# Side chain by side chain: a minibinder for a putative amidase domain

The target is a putative amidase domain-containing protein.

Target sequence: MLTEYPLDPTSAVSYARRWAFGRNPAYYDFDPIGGDCTNFISQCIFAAGAVMNFTPDIGWYYISLNDRAAAWTGVEYFARFILTNTGAGPFGRLISSRELRTGDVVQLGNSQRFYHTLLVIGRQSGEVLVAAHSRNVFGAKLSDYSFTQLRCLRIDSARRYT

Starting minibinder: MTKEELKKLFDQFMAKVFESEGNHPKLAKIFDLLDRRLSKSPEVAKSFKKAVKEVLSGRITKDEAFEKLYPLIENNPKLREVLKEVVESQ

Every structure and every effect on binding described here is a prediction model's presumably sensible guess, and none has been measured.

## 1. What does H to L at position 24 do?

The binder's H24, in its second helix, hydrogen-bonds to the backbone of the target's A26 and rests against target residues Y27, M52, Y62 and I63. Replacing it with leucine is predicted to diminish binding, so the starting design remains the baseline, the best design so far.

The model cannot place this variant reliably. Leucine's side chain makes no hydrogen bonds, so losing the link to A26 may be the cost in this setting.

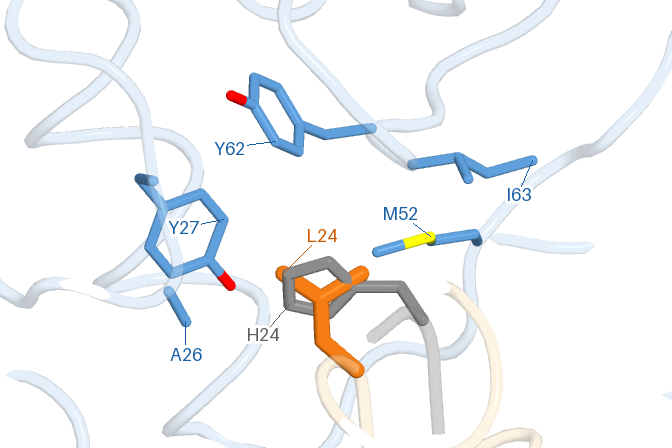
H to L at position 24 near target A26, Y27, M52, Y62 and I63, with the old side chain gray, the new one orange and target residues blue. Only one of the repeated predictions is pictured each time, with dashes for its possible hydrogen bonds; the text counts only contacts that most of the models share.

## 2. How does G to L at position 22 fare?

The binder's G22 sits in a loop and has no lasting contact with the target. Leucine here is expected to hurt and is set aside.

No dependable bound arrangement emerges. Glycine allows backbone angles that other residues find difficult, so the substitution may change the loop's shape, though the contacts offer no explanation.

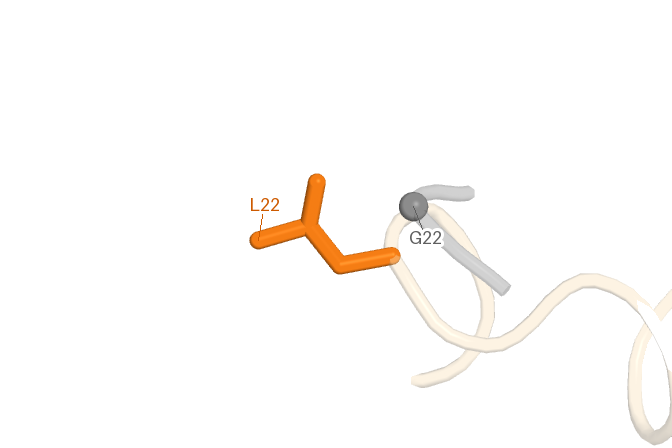
G to L at position 22, overlaid on the baseline's pose, with no target residue near enough to draw.

## 3. What about R to E at position 59?

The binder's R59, a loop residue after the third helix, leans on the target's T55. With its charge reversed, the design is less likely to bind, by the model.

Its placement becomes uncertain. Glutamate is shorter than arginine as well as negative, and either difference could matter.

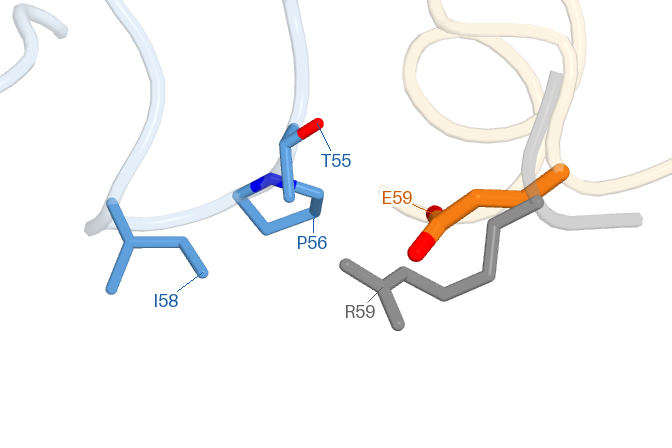
R to E at position 59, beside target T55, P56 and I58.

## 4. What comes of G to Q at position 22?

This round gives the binder's G22, which has no steady target partner, a polar side chain. The substitution is predicted to be very harmful.

The model finds no convincing complex. As with leucine alone, a side chain may disturb the loop without earning anything in return.

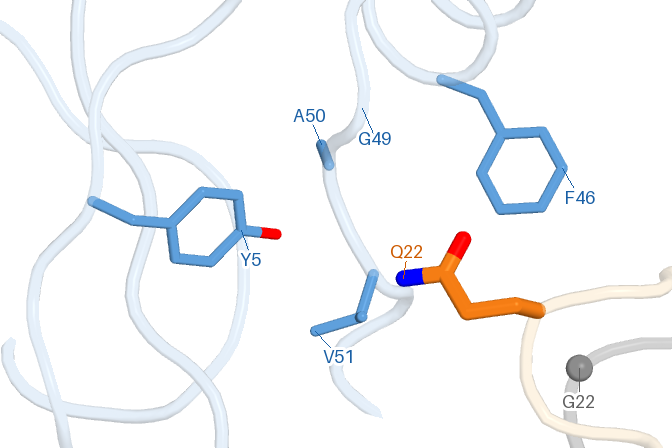
G to Q at position 22, with target Y5, F46, G49, A50 and V51.

## 5. Does L to Y at position 27 suit the target?

The binder's L27, in the second helix, lies against the target's hydrophobic F54 and I63. Tyrosine is predicted to diminish binding sharply.

There is no trustworthy pose to inspect, but a rigid ring tipped with a hydroxyl may be too bulky and polar for the space leucine fills.

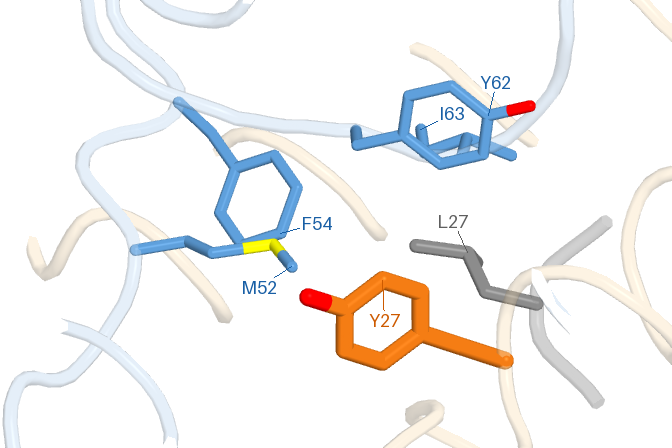
L to Y at position 27, among target M52, F54, Y62 and I63.

## 6. What happens with R to Y at position 59?

Here an aromatic ring replaces the binder's R59, which touches the target's T55. This is expected to hurt a great deal, and the baseline is unchanged.

The docking is unresolved. Since glutamate also falls short, arginine's flexible reach or positive charge may matter in the starting pose.

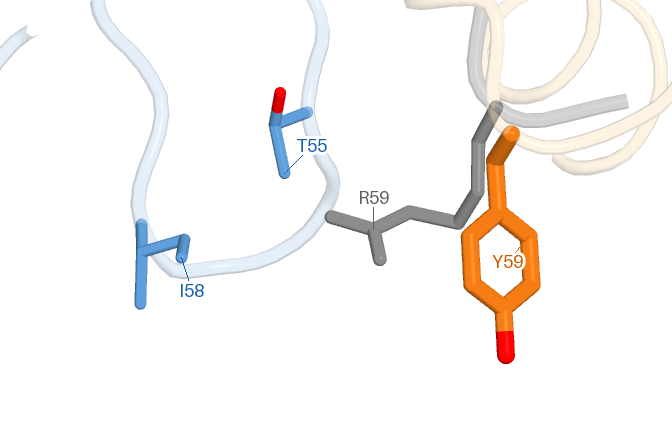
R to Y at position 59, near target T55 and I58.

## 7. What do substitutions at positions 22, 24 and 77 do together?

This round combines G to L at position 22, H to L at position 24 and P to E at position 77, in the fifth helix. Of the old binder residues, only H24 steadily engages the target, at A26, Y27, M52, Y62 and I63. The combination is predicted to boost binding and becomes the baseline.

The binder shifts on the target. Its L22 meets target G49 and V51, its L24 nestles against target Y27, F46 and Y62, and its E77 makes no lasting contact. The binder's E21 also gains contact with target V51 and a salt bridge to target R160. Meanwhile, binder A28, K53 and E54 lose their packing against target I63, Y61 and P56, respectively.

Each leucine alone is predicted to be harmful, so they may cooperate to cover this hydrophobic surface in the shifted pose. Removing a helix proline could also contribute, and no single substitution can take the credit.

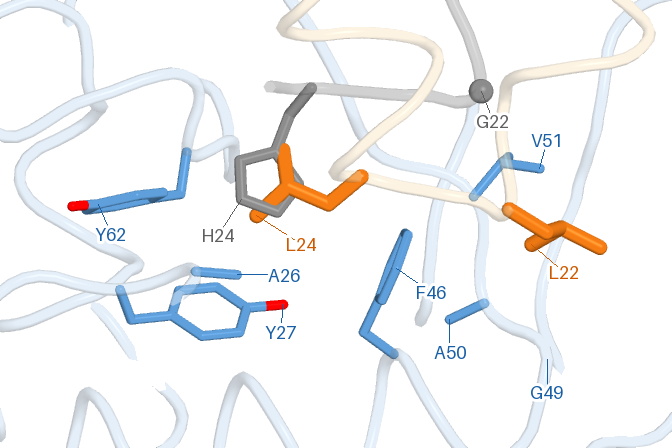
H to L at position 24 and G to L at position 22, with target A26, Y27, F46, G49, A50, V51 and Y62.

## 8. Where does E to L at position 21 lead?

The binder's E21, in the first helix, touches target V51 and pairs with the charge of target R160. Leucine makes the design less likely to bind, by the model, and is dropped.

L21 contacts target F54 instead, and binder S57 picks up target T55, but binder L22 loses target G49 and V51. A hydrophobic residue here may draw the neighboring loop away from a better seat.

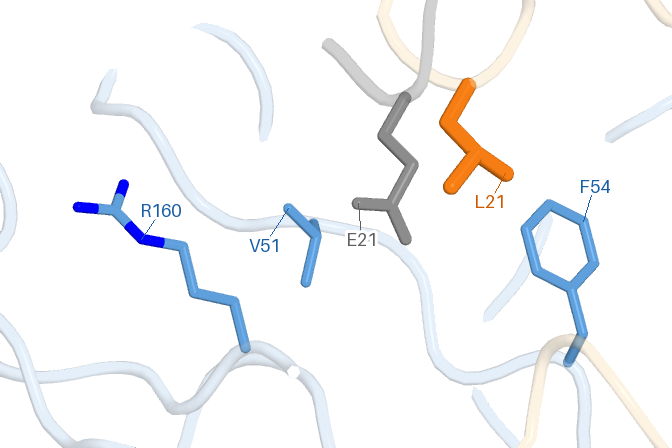
E to L at position 21, with target V51, F54 and R160.

## 9. How do substitutions at positions 22, 23 and 58 combine?

All are in binder loops: L to I at position 22, N to F at position 23 and G to L at position 58. L22 sits against target G49 and V51, while N23 only grazes target F46 and G58 only grazes target Y161. Together they are predicted to be very harmful.

The model settles on no clear complex, and this round alone cannot apportion the blame.

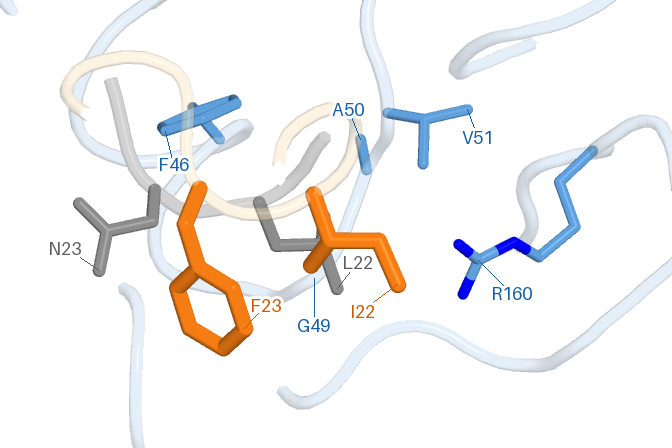
L to I at position 22 and N to F at position 23, overlaid on the baseline's pose, with target F46, G49, A50, V51 and R160.

## 10. What does L to I at position 22 do alone?

Only the binder's L22, the partner of target G49 and V51, changes this time. The substitution is expected to hurt badly.

The binder has no reliable placement, so this change could suffice to explain the previous round. Isoleucine is also hydrophobic, but it branches closer to the backbone, which may strain the loop or spoil the fit.

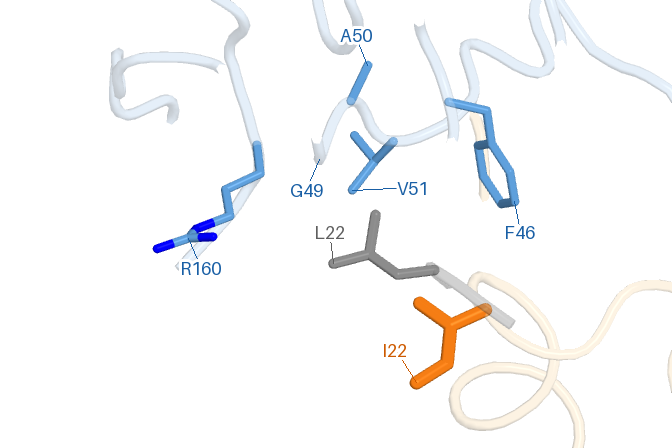
L to I at position 22, near target F46, G49, A50, V51 and R160.

## 11. How does L to G at position 56 play out?

The binder's L56, in the third helix, presses against the target's F54. With glycine, the design is far less likely to bind, by the model.

The bound geometry is uncertain. Glycine removes the side chain that covers the aromatic ring and tends to loosen helices, and both effects plausibly contribute.

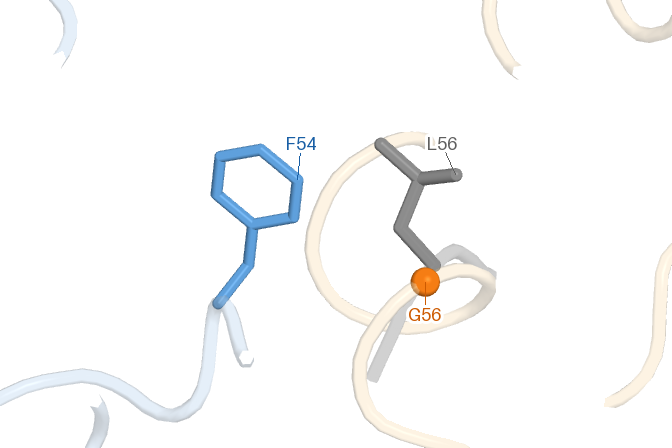
L to G at position 56, beside target F54.

## 12. What follows from E to F at position 21?

Phenylalanine replaces the binder's E21, which contacts target V51 and forms the salt bridge with target R160. It is predicted to diminish binding greatly.

No new contacts can be trusted. Taken with leucine, the result suggests that hydrophobic side chains suit this position poorly, and a bulky ring especially so.

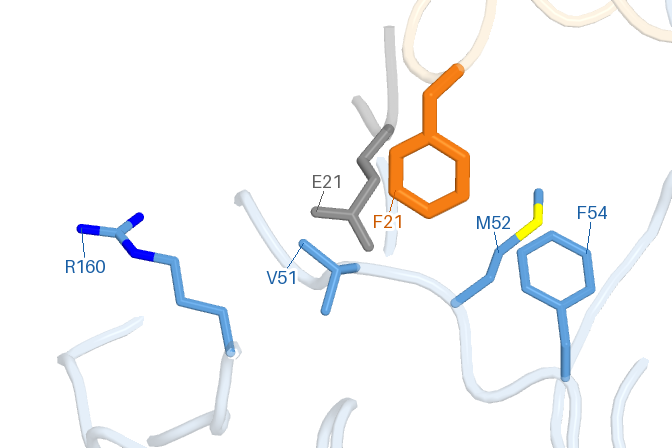
E to F at position 21, with target V51, M52, F54 and R160.

## 13. What is the effect of L to S at position 27?

The binder's L27 still lies against target F54 and I63. Small, polar serine is expected to hurt severely.

The model cannot dock the variant with confidence. Serine probably leaves hydrophobic surface uncovered where tyrosine crowds it, which points to a medium-sized nonpolar side chain.

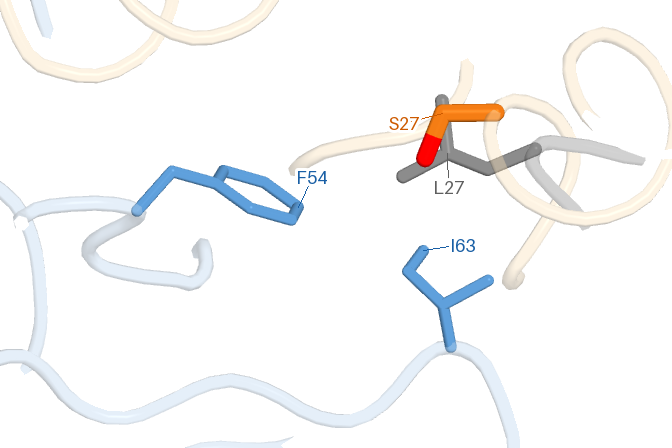
L to S at position 27, overlaid on the baseline's pose, with target F54 and I63.

## 14. How about L to D at position 22?

This puts a negative charge where the binder's L22 meets target G49 and V51. It is predicted to be very harmful.

No credible pose results. Aspartate would presumably have to shed water to lie against a nonpolar patch that offers little compensation.

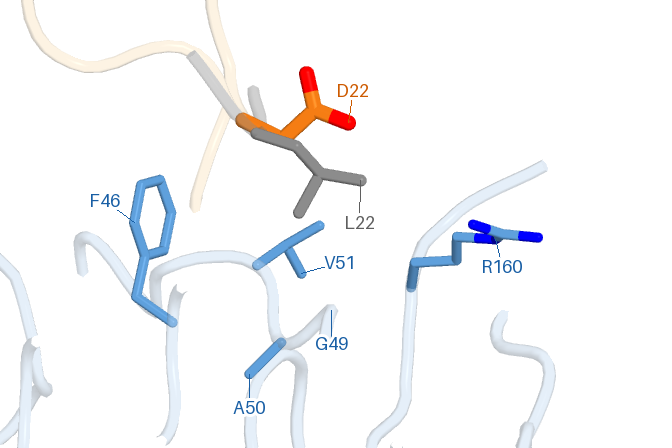
L to D at position 22, near target F46, G49, A50, V51 and R160.

## 15. What does A to E at position 28 change?

The binder's A28, in the second helix, only brushes the target's I63. Glutamate leaves the design much less likely to bind, by the model, so the baseline from round 7 stands.

The complex is poorly defined. Alanine may occupy a tight spot with no room for a longer, charged side chain, so a faint contact need not mean a position is free to vary.

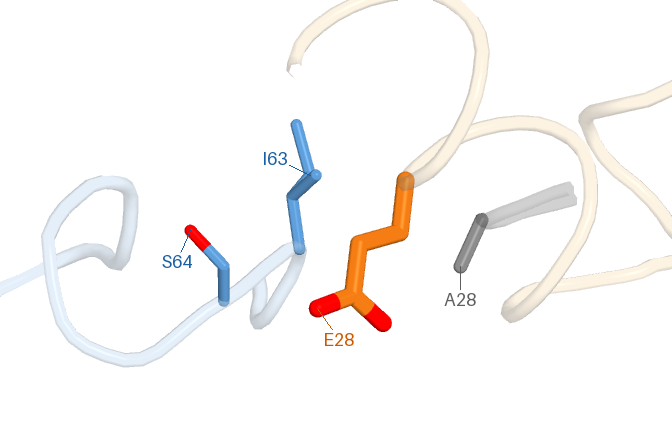
A to E at position 28, beside target I63 and S64.

## 16. How does S to N at position 57 turn out?

In the baseline, the binder's S57, in the third helix, touches target F54. Asparagine is predicted to boost binding and is carried forward.

N57 keeps that contact and adds hydrogen bonds to the backbone of target F54 and to target T55, although binder L27 loses touch with F54. The longer amide side chain probably reaches polar partners that serine cannot.

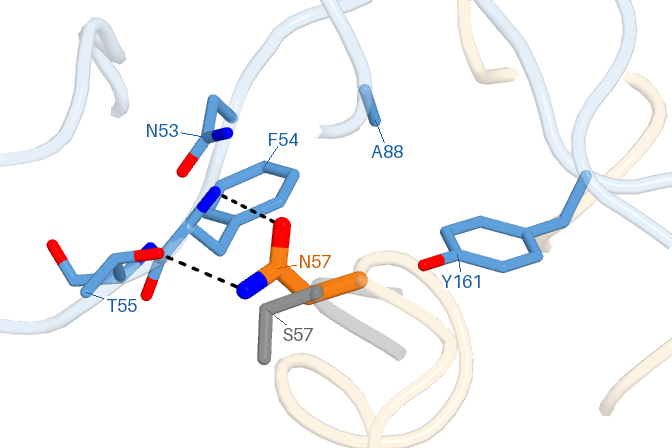
S to N at position 57, with target N53, F54, T55, A88 and Y161.

## 17. What results from E to Q at position 21?

The binder's E21, against target V51 and salt-bridged to target R160, becomes a neutral residue of nearly the same shape. This is expected to help, and it joins the baseline.

Q21 retains V51 and gives up the salt bridge, while binder N57 gains contact with target N53. The charge pair therefore appears dispensable. Leucine and phenylalanine more likely suffer from their shape or hydrophobicity than from losing it, though the contacts do not fully explain glutamine's advantage.

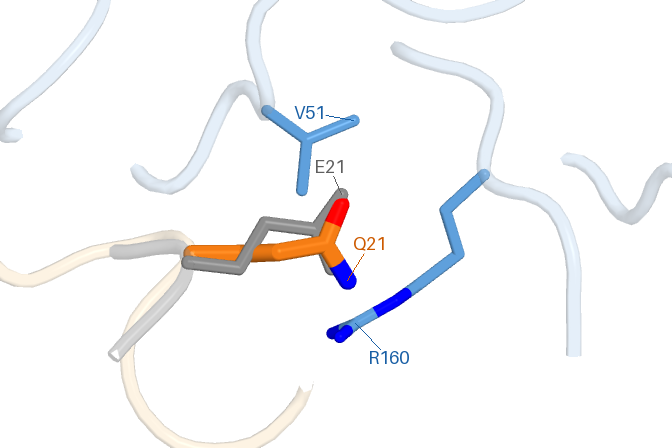
E to Q at position 21, near target V51 and R160.

## 18. What does L to M at position 56 bring?

The binder's L56, resting on target F54, becomes a more flexible hydrophobic residue. Methionine is predicted to be harmless but no real gain, so the baseline keeps leucine.

M56 still contacts F54, while binder L24 loses target F46. Set beside glycine, this suggests that nonpolar bulk matters here more than exact shape.

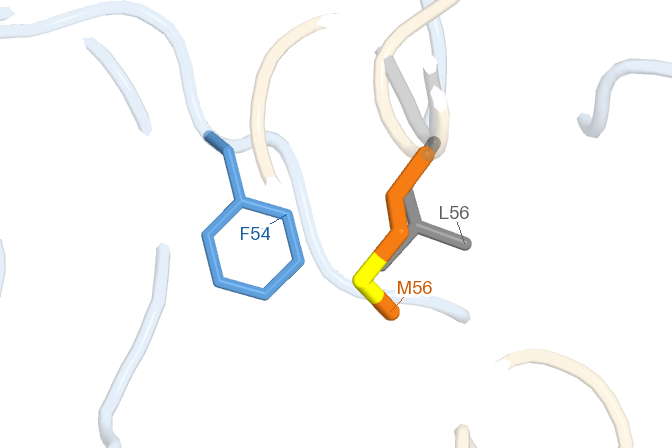
L to M at position 56, beside target F54.

## What does this target want from a binder?

The best design overall comes from round 17 and is far more likely to bind than the start, by the model. It carries E to Q at position 21, G to L at position 22, H to L at position 24, S to N at position 57 and P to E at position 77.

Its sequence: MTKEELKKLFDQFMAKVFESQLNLPKLAKIFDLLDRRLSKSPEVAKSFKKAVKEVLNGRITKDEAFEKLYPLIENNEKLREVLKEVVESQ

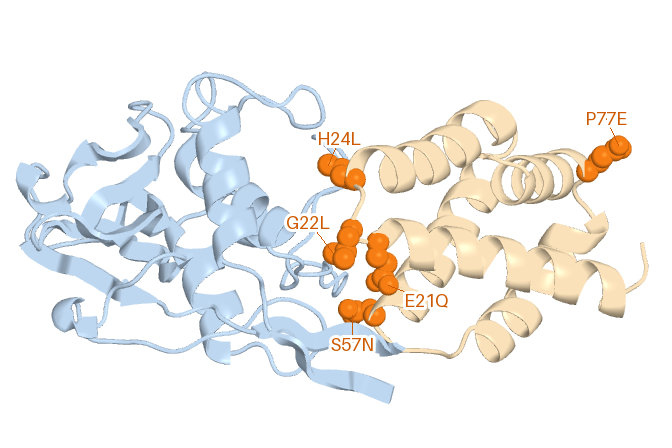
The whole final complex, with the target pale blue, the binder pale orange and side chains that differ from the start as orange spheres.

The interface is modelled with confidence, and the predictions favor well-fitted aliphatic side chains across much of it. Binder L22 covers target G49 and V51, and binder L24 meets target A26, Y27, F46 and Y62. These leucines are favored as a set with E77, though neither is favored alone. Binder L27 and F31 lie against target I63, and position 56 needs leucine or methionine against target F54.

Around these, the predictions favor neutral amides: glutamine at binder position 21 beside target V51, and asparagine at position 57, which touches target N53 and hydrogen-bonds to target T55 and the F54 backbone. Binder K53 contacts target F54 and forms a salt bridge with target D67, although neither K53 nor F31 is varied here.

The predictions argue against leucine or phenylalanine at binder position 21, isoleucine or aspartate at 22, tyrosine or serine at 27, glutamate at 28 and glycine at 56. In the starting design they also disfavor glutamate or tyrosine at 59. Added hydrophobicity is expected to help only where the side chain's shape fits and its neighbors support the same pose.